The target is a bacterial pyridoxamine 5'-phosphate oxidase N-terminal domain-containing protein.

Target sequence: MAPGWAWIEKELWCATYEATDKVAQLRKVPYAEYCFCNKDGLHVRIAGGCTISSDNADKLRLYEANAGLKDHIDDPALPEYVVIRLKPESIRLMNPPDLAYQNIKPE

Starting nanobody binder, numbered sequentially along the chain: QVQLQESGGGLVQPGGSLRLSCAASGFTVSDYAMRWYRQAPGEEREFVAFIRAYSDDTNYADSVKGRFTISRDNGKNTLYLQMNSLKPEDTAVYFCVARLTLFRKSWGQGTQVTVSS

All structures and binding effects here are computed, not measured, and may be mistaken.

## Mutant 1: K105→S

K105→S, in the binder's CDR3, is predicted to be severely damaging. The lysine has no steady target contact, so the contacts do not explain why the mutant lacks a reliable binding pose.

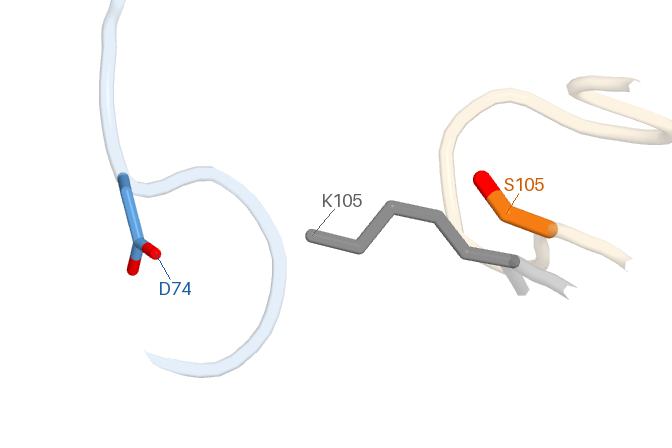
K105→S beside target D74, with the old side chain gray, the new one orange and target residues blue. Only one of the repeated predictions is pictured each time, with dashes for its possible hydrogen bonds; the text follows the consensus of the predictions, so the two can differ.

## Mutant 2: K105→Y

K105→Y also ranks far below the incumbent, the best design so far, and its placement is uncertain. Small and aromatic replacements fare alike, suggesting that lysine's positive charge may help at a distance against this acidic target.

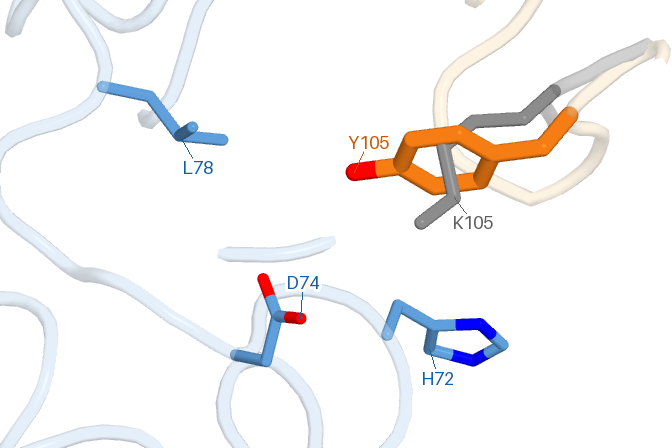
K105→Y, overlaid on the earlier pose, with target H72, D74 and L78.

## Mutant 3: R35→G and L102→A

The calculation strongly disfavors R35→G with L102→A, yielding no dependable complex. In the incumbent, CDR1 residue R35 forms a salt bridge with target E80, while CDR3 residue L102 nestles against target A15, T16, Y17, I73 and Y81. Losing either the charge pair or the hydrophobic bulk could be responsible.

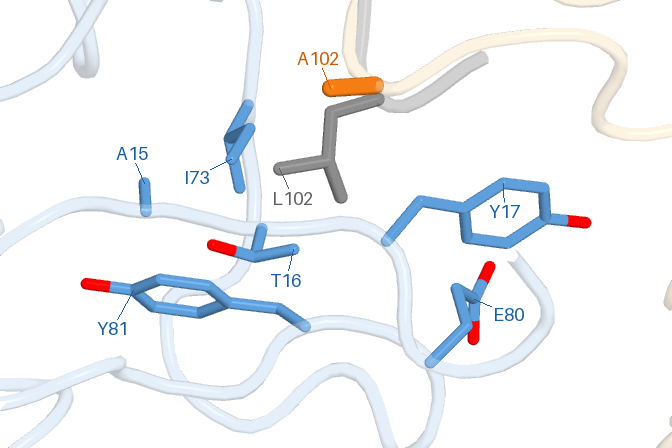
L102→A, overlaid on the earlier pose, with target A15, T16, Y17, I73, E80 and Y81.

## Mutant 4: T101→R and F103→Y

Combining the CDR3 swaps T101→R and F103→Y ranks much lower and leaves the pose unresolved. Binder T101 only grazes target Y17, whereas F103 lies against target P3, L69 and H72. The bulky arginine or the added hydroxyl may fit poorly, but their effects cannot be separated.

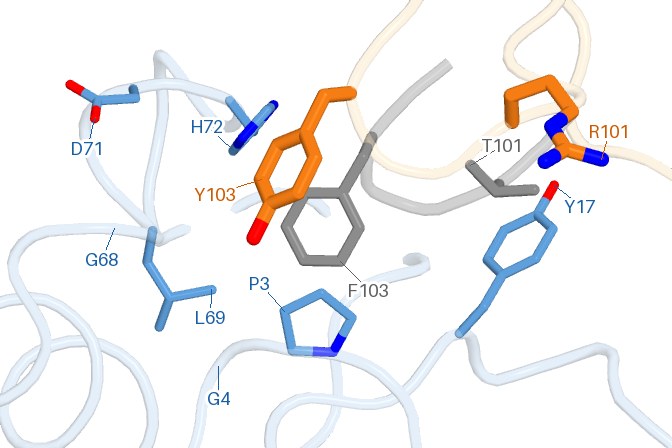
T101→R and F103→Y, overlaid on the earlier pose, with target residues including P3, Y17, L69 and H72.

## Mutant 5: R35→N and L102→S

R35→N with L102→S is predicted to be highly damaging, with no convincing docking. Neutral asparagine cannot reproduce the salt bridge to target E80, and serine offers little nonpolar surface to the patch around target I73 and Y81. Either change could account for the drop.

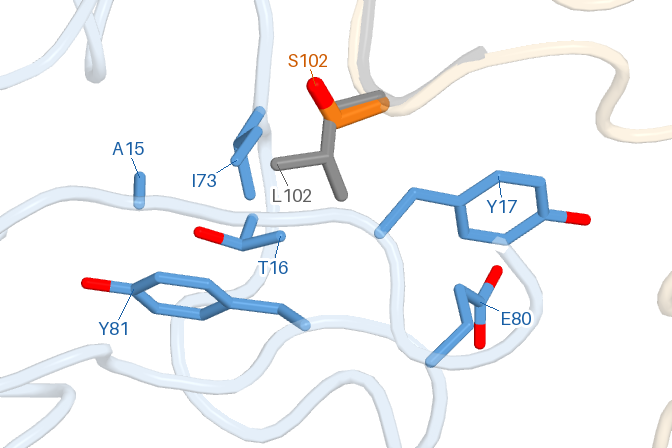
L102→S, overlaid on the earlier pose, with target A15, T16, Y17, I73, E80 and Y81.

## Mutant 6: L100→T and L102→I

The pair L100→T and L102→I is heavily disfavored by the calculation, and no clear pose emerges. Binder L100 merely brushes target Y17. Isoleucine keeps position 102 hydrophobic but branches nearer the backbone, which may spoil the fit, although the threonine could also disturb CDR3.

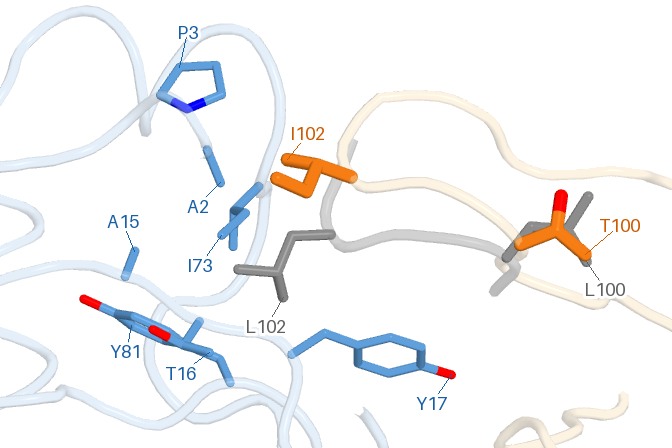
L100→T and L102→I, overlaid on the earlier pose, with target residues including A15, Y17, I73 and Y81.

## Mutant 7: L102→E

Alone, L102→E ranks far lower and has no trustworthy placement. A carboxylate replaces the leucine resting on the target's A15–Y17 strand, I73 and Y81. This largely nonpolar site probably needs a well-fitting hydrophobic side chain.

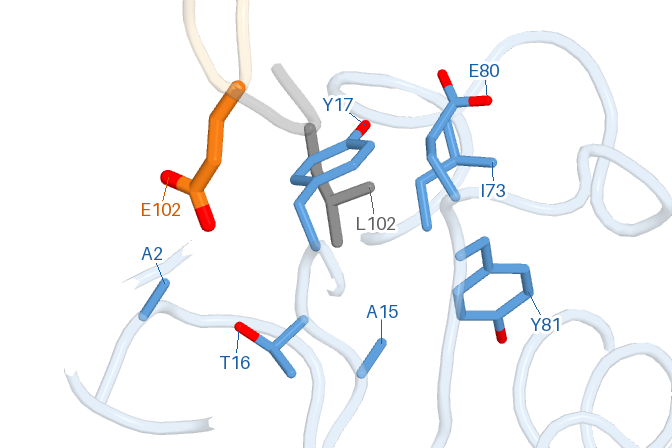
L102→E with target residues including A15, T16, Y17, I73, E80 and Y81.

## Mutant 8: A33→P and L102→I

A33→P together with L102→I is predicted to be very damaging, leaving the binding mode undefined. CDR1 residue A33 makes a backbone hydrogen bond to target Y17 and touches E80. Proline lacks an amide hydrogen and restricts the backbone, so it may disrupt that bond; isoleucine's share is again unknown.

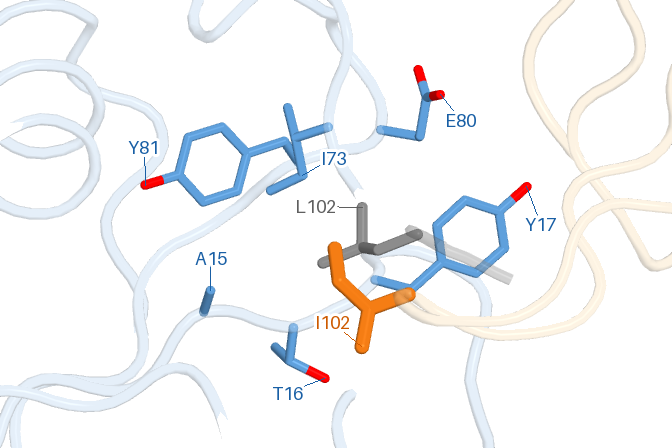
L102→I with target A15, T16, Y17, I73, E80 and Y81.

## Mutant 9: F103→L

F103→L ranks lower, though less drastically than the preceding mutants, and its pose is unreliable. Leucine is hydrophobic but lacks phenylalanine's flat face, suggesting that target P3, L69 and H72 prefer a broad ring.

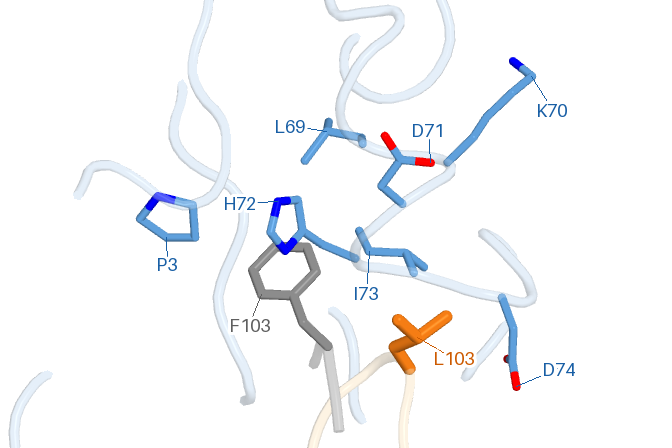
F103→L with target residues including P3, L69 and H72.

## Mutant 10: A53→I and R99→Y

The calculation sharply disfavors A53→I with R99→Y and finds no credible pose. CDR2 residue A53 just reaches target A19. CDR3 residue R99 does more, hydrogen-bonding through the backbone to target Y17 and forming a salt bridge with E80. Tyrosine cannot supply that charge, a plausible but unisolated cause.

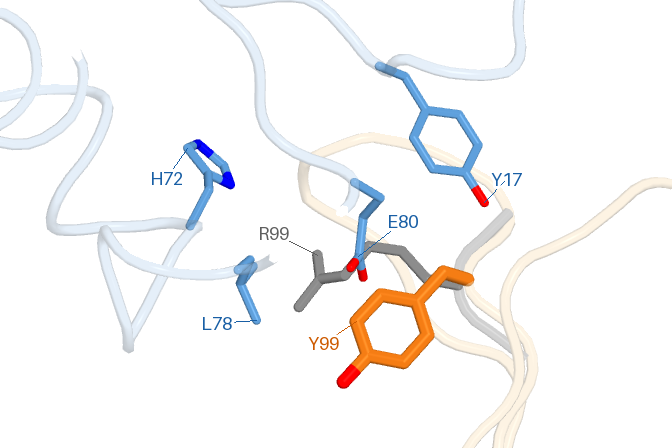
R99→Y, overlaid on the earlier pose, with target Y17, H72, L78 and E80.

## Mutant 11: T101→S and F103→W

T101→S with F103→W is predicted to be advantageous, and this mutant becomes the incumbent. Serine, like threonine, only skims target Y17. Tryptophan retains the contacts with target P3, L69 and H72, extends to A2 and G4, and adds a backbone hydrogen bond to H72. The larger ring's wider coverage is the likelier explanation, though neither swap is tested alone.

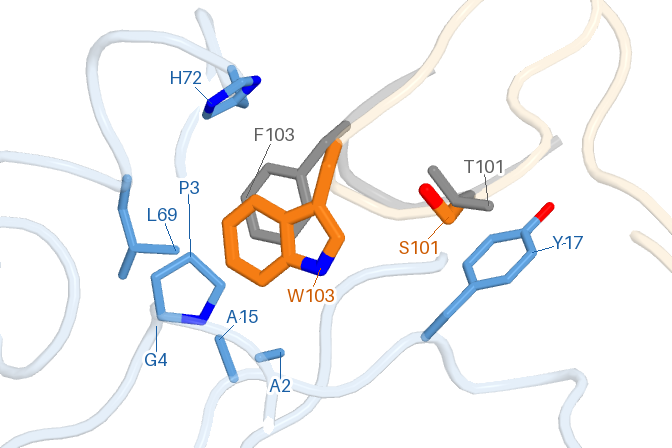
T101→S and F103→W with target A2, P3, G4, A15, Y17, L69 and H72.

## Mutant 12: R35→L and Y54→H

R35→L with Y54→H ranks far below the new incumbent and does not dock convincingly. Leucine removes the salt bridge to target E80, while histidine alters the CDR2 ring resting on target A19. The lost charge is suspect, but histidine may contribute.

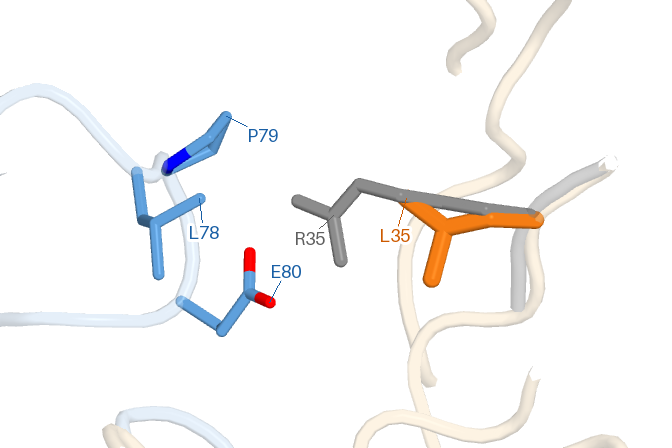
R35→L, overlaid on the earlier pose, with target L78, P79 and E80.

## Mutant 13: A33→N and R99→Y

A33→N plus R99→Y is strongly disfavored by the calculation, with no settled pose. Both original residues make backbone hydrogen bonds to target Y17 and touch E80, and R99 here also contacts L78. Removing arginine's salt bridge may again be costly, as may asparagine's polar amide.

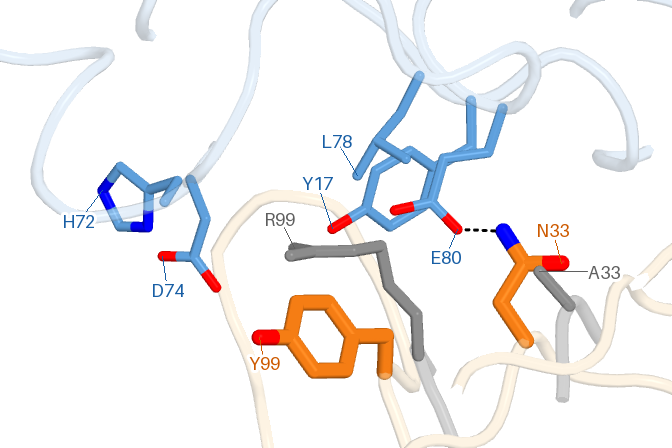
A33→N and R99→Y with target Y17, H72, D74, L78 and E80.

## Mutant 14: A33→Y and R52→Y

The calculation favors A33→Y with R52→Y, and both swaps are carried forward. Binder Y33 keeps the backbone bond to target Y17 and the E80 contact, gains packing against Y17 and P79, and hydrogen-bonds to E18. In CDR2, Y52 trades arginine's salt bridge with target E18 for contact with P79. Binder L102 also now reaches target E80. Together, the new rings appear to outweigh the lost charge pair.

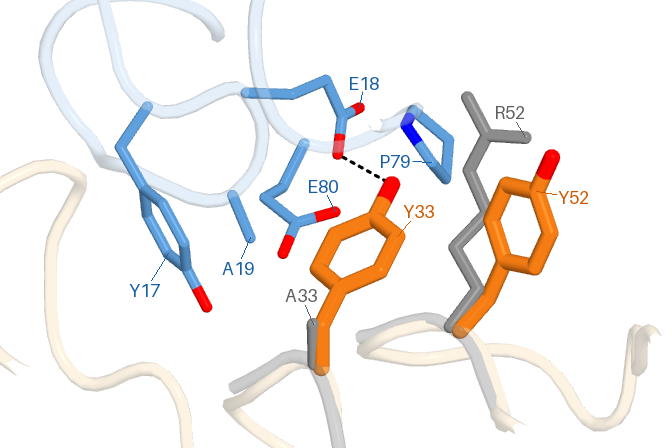
A33→Y and R52→Y with target Y17, E18, A19, P79 and E80.

## Mutant 15: R35→G and W103→Y

R35→G with W103→Y is predicted to be severely damaging, and its placement is unclear. Glycine abandons the salt bridge to target E80, while tyrosine offers a smaller ring to target P3, G4, L69 and H72. Both replacements appear in earlier low-ranking pairs, so neither can be singled out.

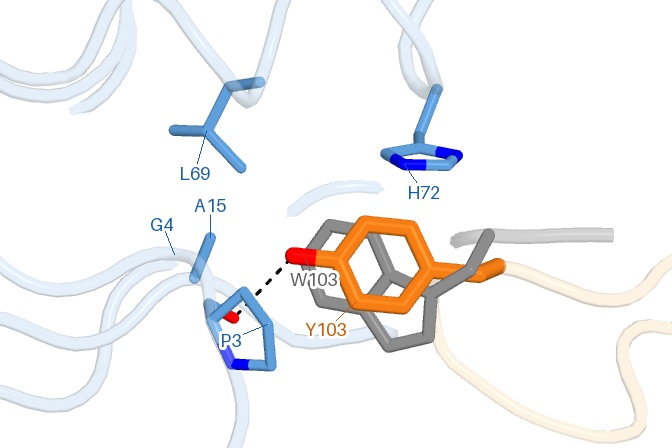
W103→Y with target P3, G4, A15, L69 and H72.

## Mutant 16: D31→S and Y33→W

The CDR1 swaps D31→S and Y33→W rank much lower, without a dependable pose. Binder D31 has only marginal contact with target Y17 and A19. Tryptophan lacks tyrosine's hydroxyl and may be too wide for the space between target Y17 and P79, although a role for serine is not excluded.

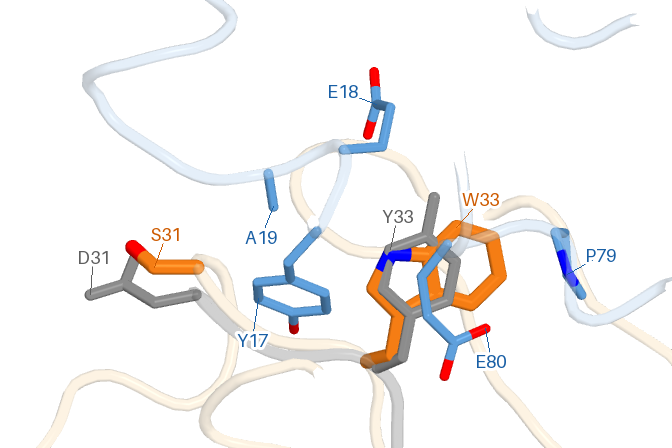
D31→S and Y33→W with target Y17, E18, A19, P79 and E80.

## Mutant 17: Y54→K

Y54→K ranks higher and joins the incumbent. Both side chains lie against target A19, so the contacts do not explain the gain. Lysine's charge may complement nearby acidic target residues such as D21, though no salt bridge is modelled.

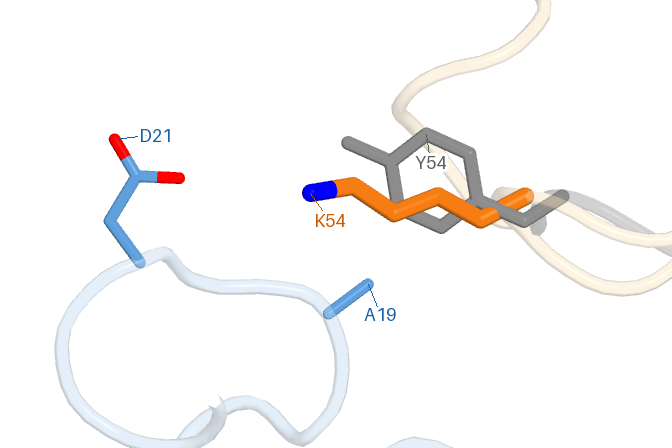
Y54→K with target A19 and D21.

## Mutant 18: Y33→E and F50→M

Y33→E with F50→M is heavily disfavored by the calculation and yields no reliable complex. The binder loses the Y33 ring and that of CDR2 residue F50, both of which contact target P79. Glutamate may also be repelled by target E18 and E80, but the causes are entangled.

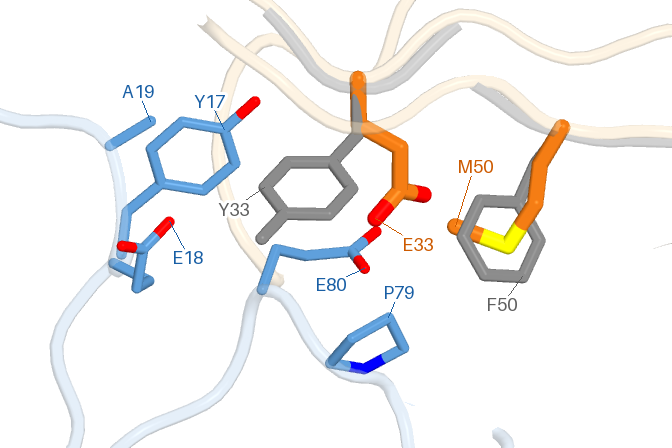
Y33→E and F50→M, overlaid on the earlier pose, with target Y17, E18, A19, P79 and E80.

## Mutant 19: Y33→D

Y33→D alone is predicted to be highly damaging, leaving the pose uncertain. Aspartate gives up the ring's packing against target Y17 and P79 and places a negative charge near E18 and E80. Since neutral alanine supports a pose in earlier designs, charge repulsion probably adds to the loss.

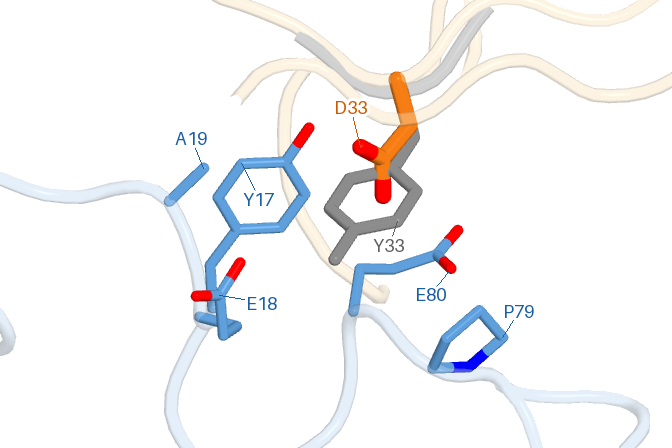
Y33→D, overlaid on the earlier pose, with target Y17, E18, A19, P79 and E80.

## Final design and target preferences

The best design is mutant 17, carrying A33→Y, R52→Y, Y54→K, T101→S and F103→W. It ranks far above the start, with a confidently predicted interface.

Final sequence: QVQLQESGGGLVQPGGSLRLSCAASGFTVSDYYMRWYRQAPGEEREFVAFIYAKSDDTNYADSVKGRFTISRDNGKNTLYLQMNSLKPEDTAVYFCVARLSLWRKSWGQGTQVTVSS

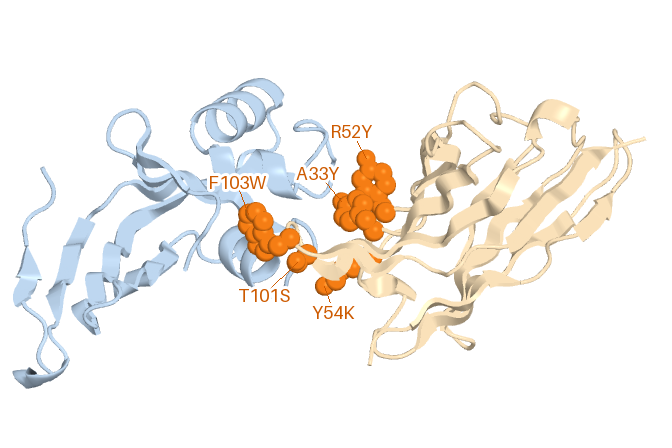
The final complex, with the target pale blue, the binder pale orange and side chains that differ from the start as orange spheres.

The predictions favor a binder centered on target Y17 and E80. Binder positions 33 and 99 make backbone hydrogen bonds to Y17, Y32 packs against it, and R35 and R99 pair with E80. Position 33 is best served by tyrosine, which also reaches target E18 and joins binder F50 and Y52 around target P79. In CDR3, leucine at 102 suits the patch formed by target A15–Y17, I73 and Y81, and tryptophan at 103 covers target P3, G4, L69 and H72. Lysine is favored at 54 and 105, although the contacts do not show why.

The calculation argues against acidic residues at 33 or 102, leucine at 103, and serine or tyrosine at 105. Replacing R35 or R99, or using alanine, serine or isoleucine at 102, also looks unfavorable, but that evidence comes only from paired swaps.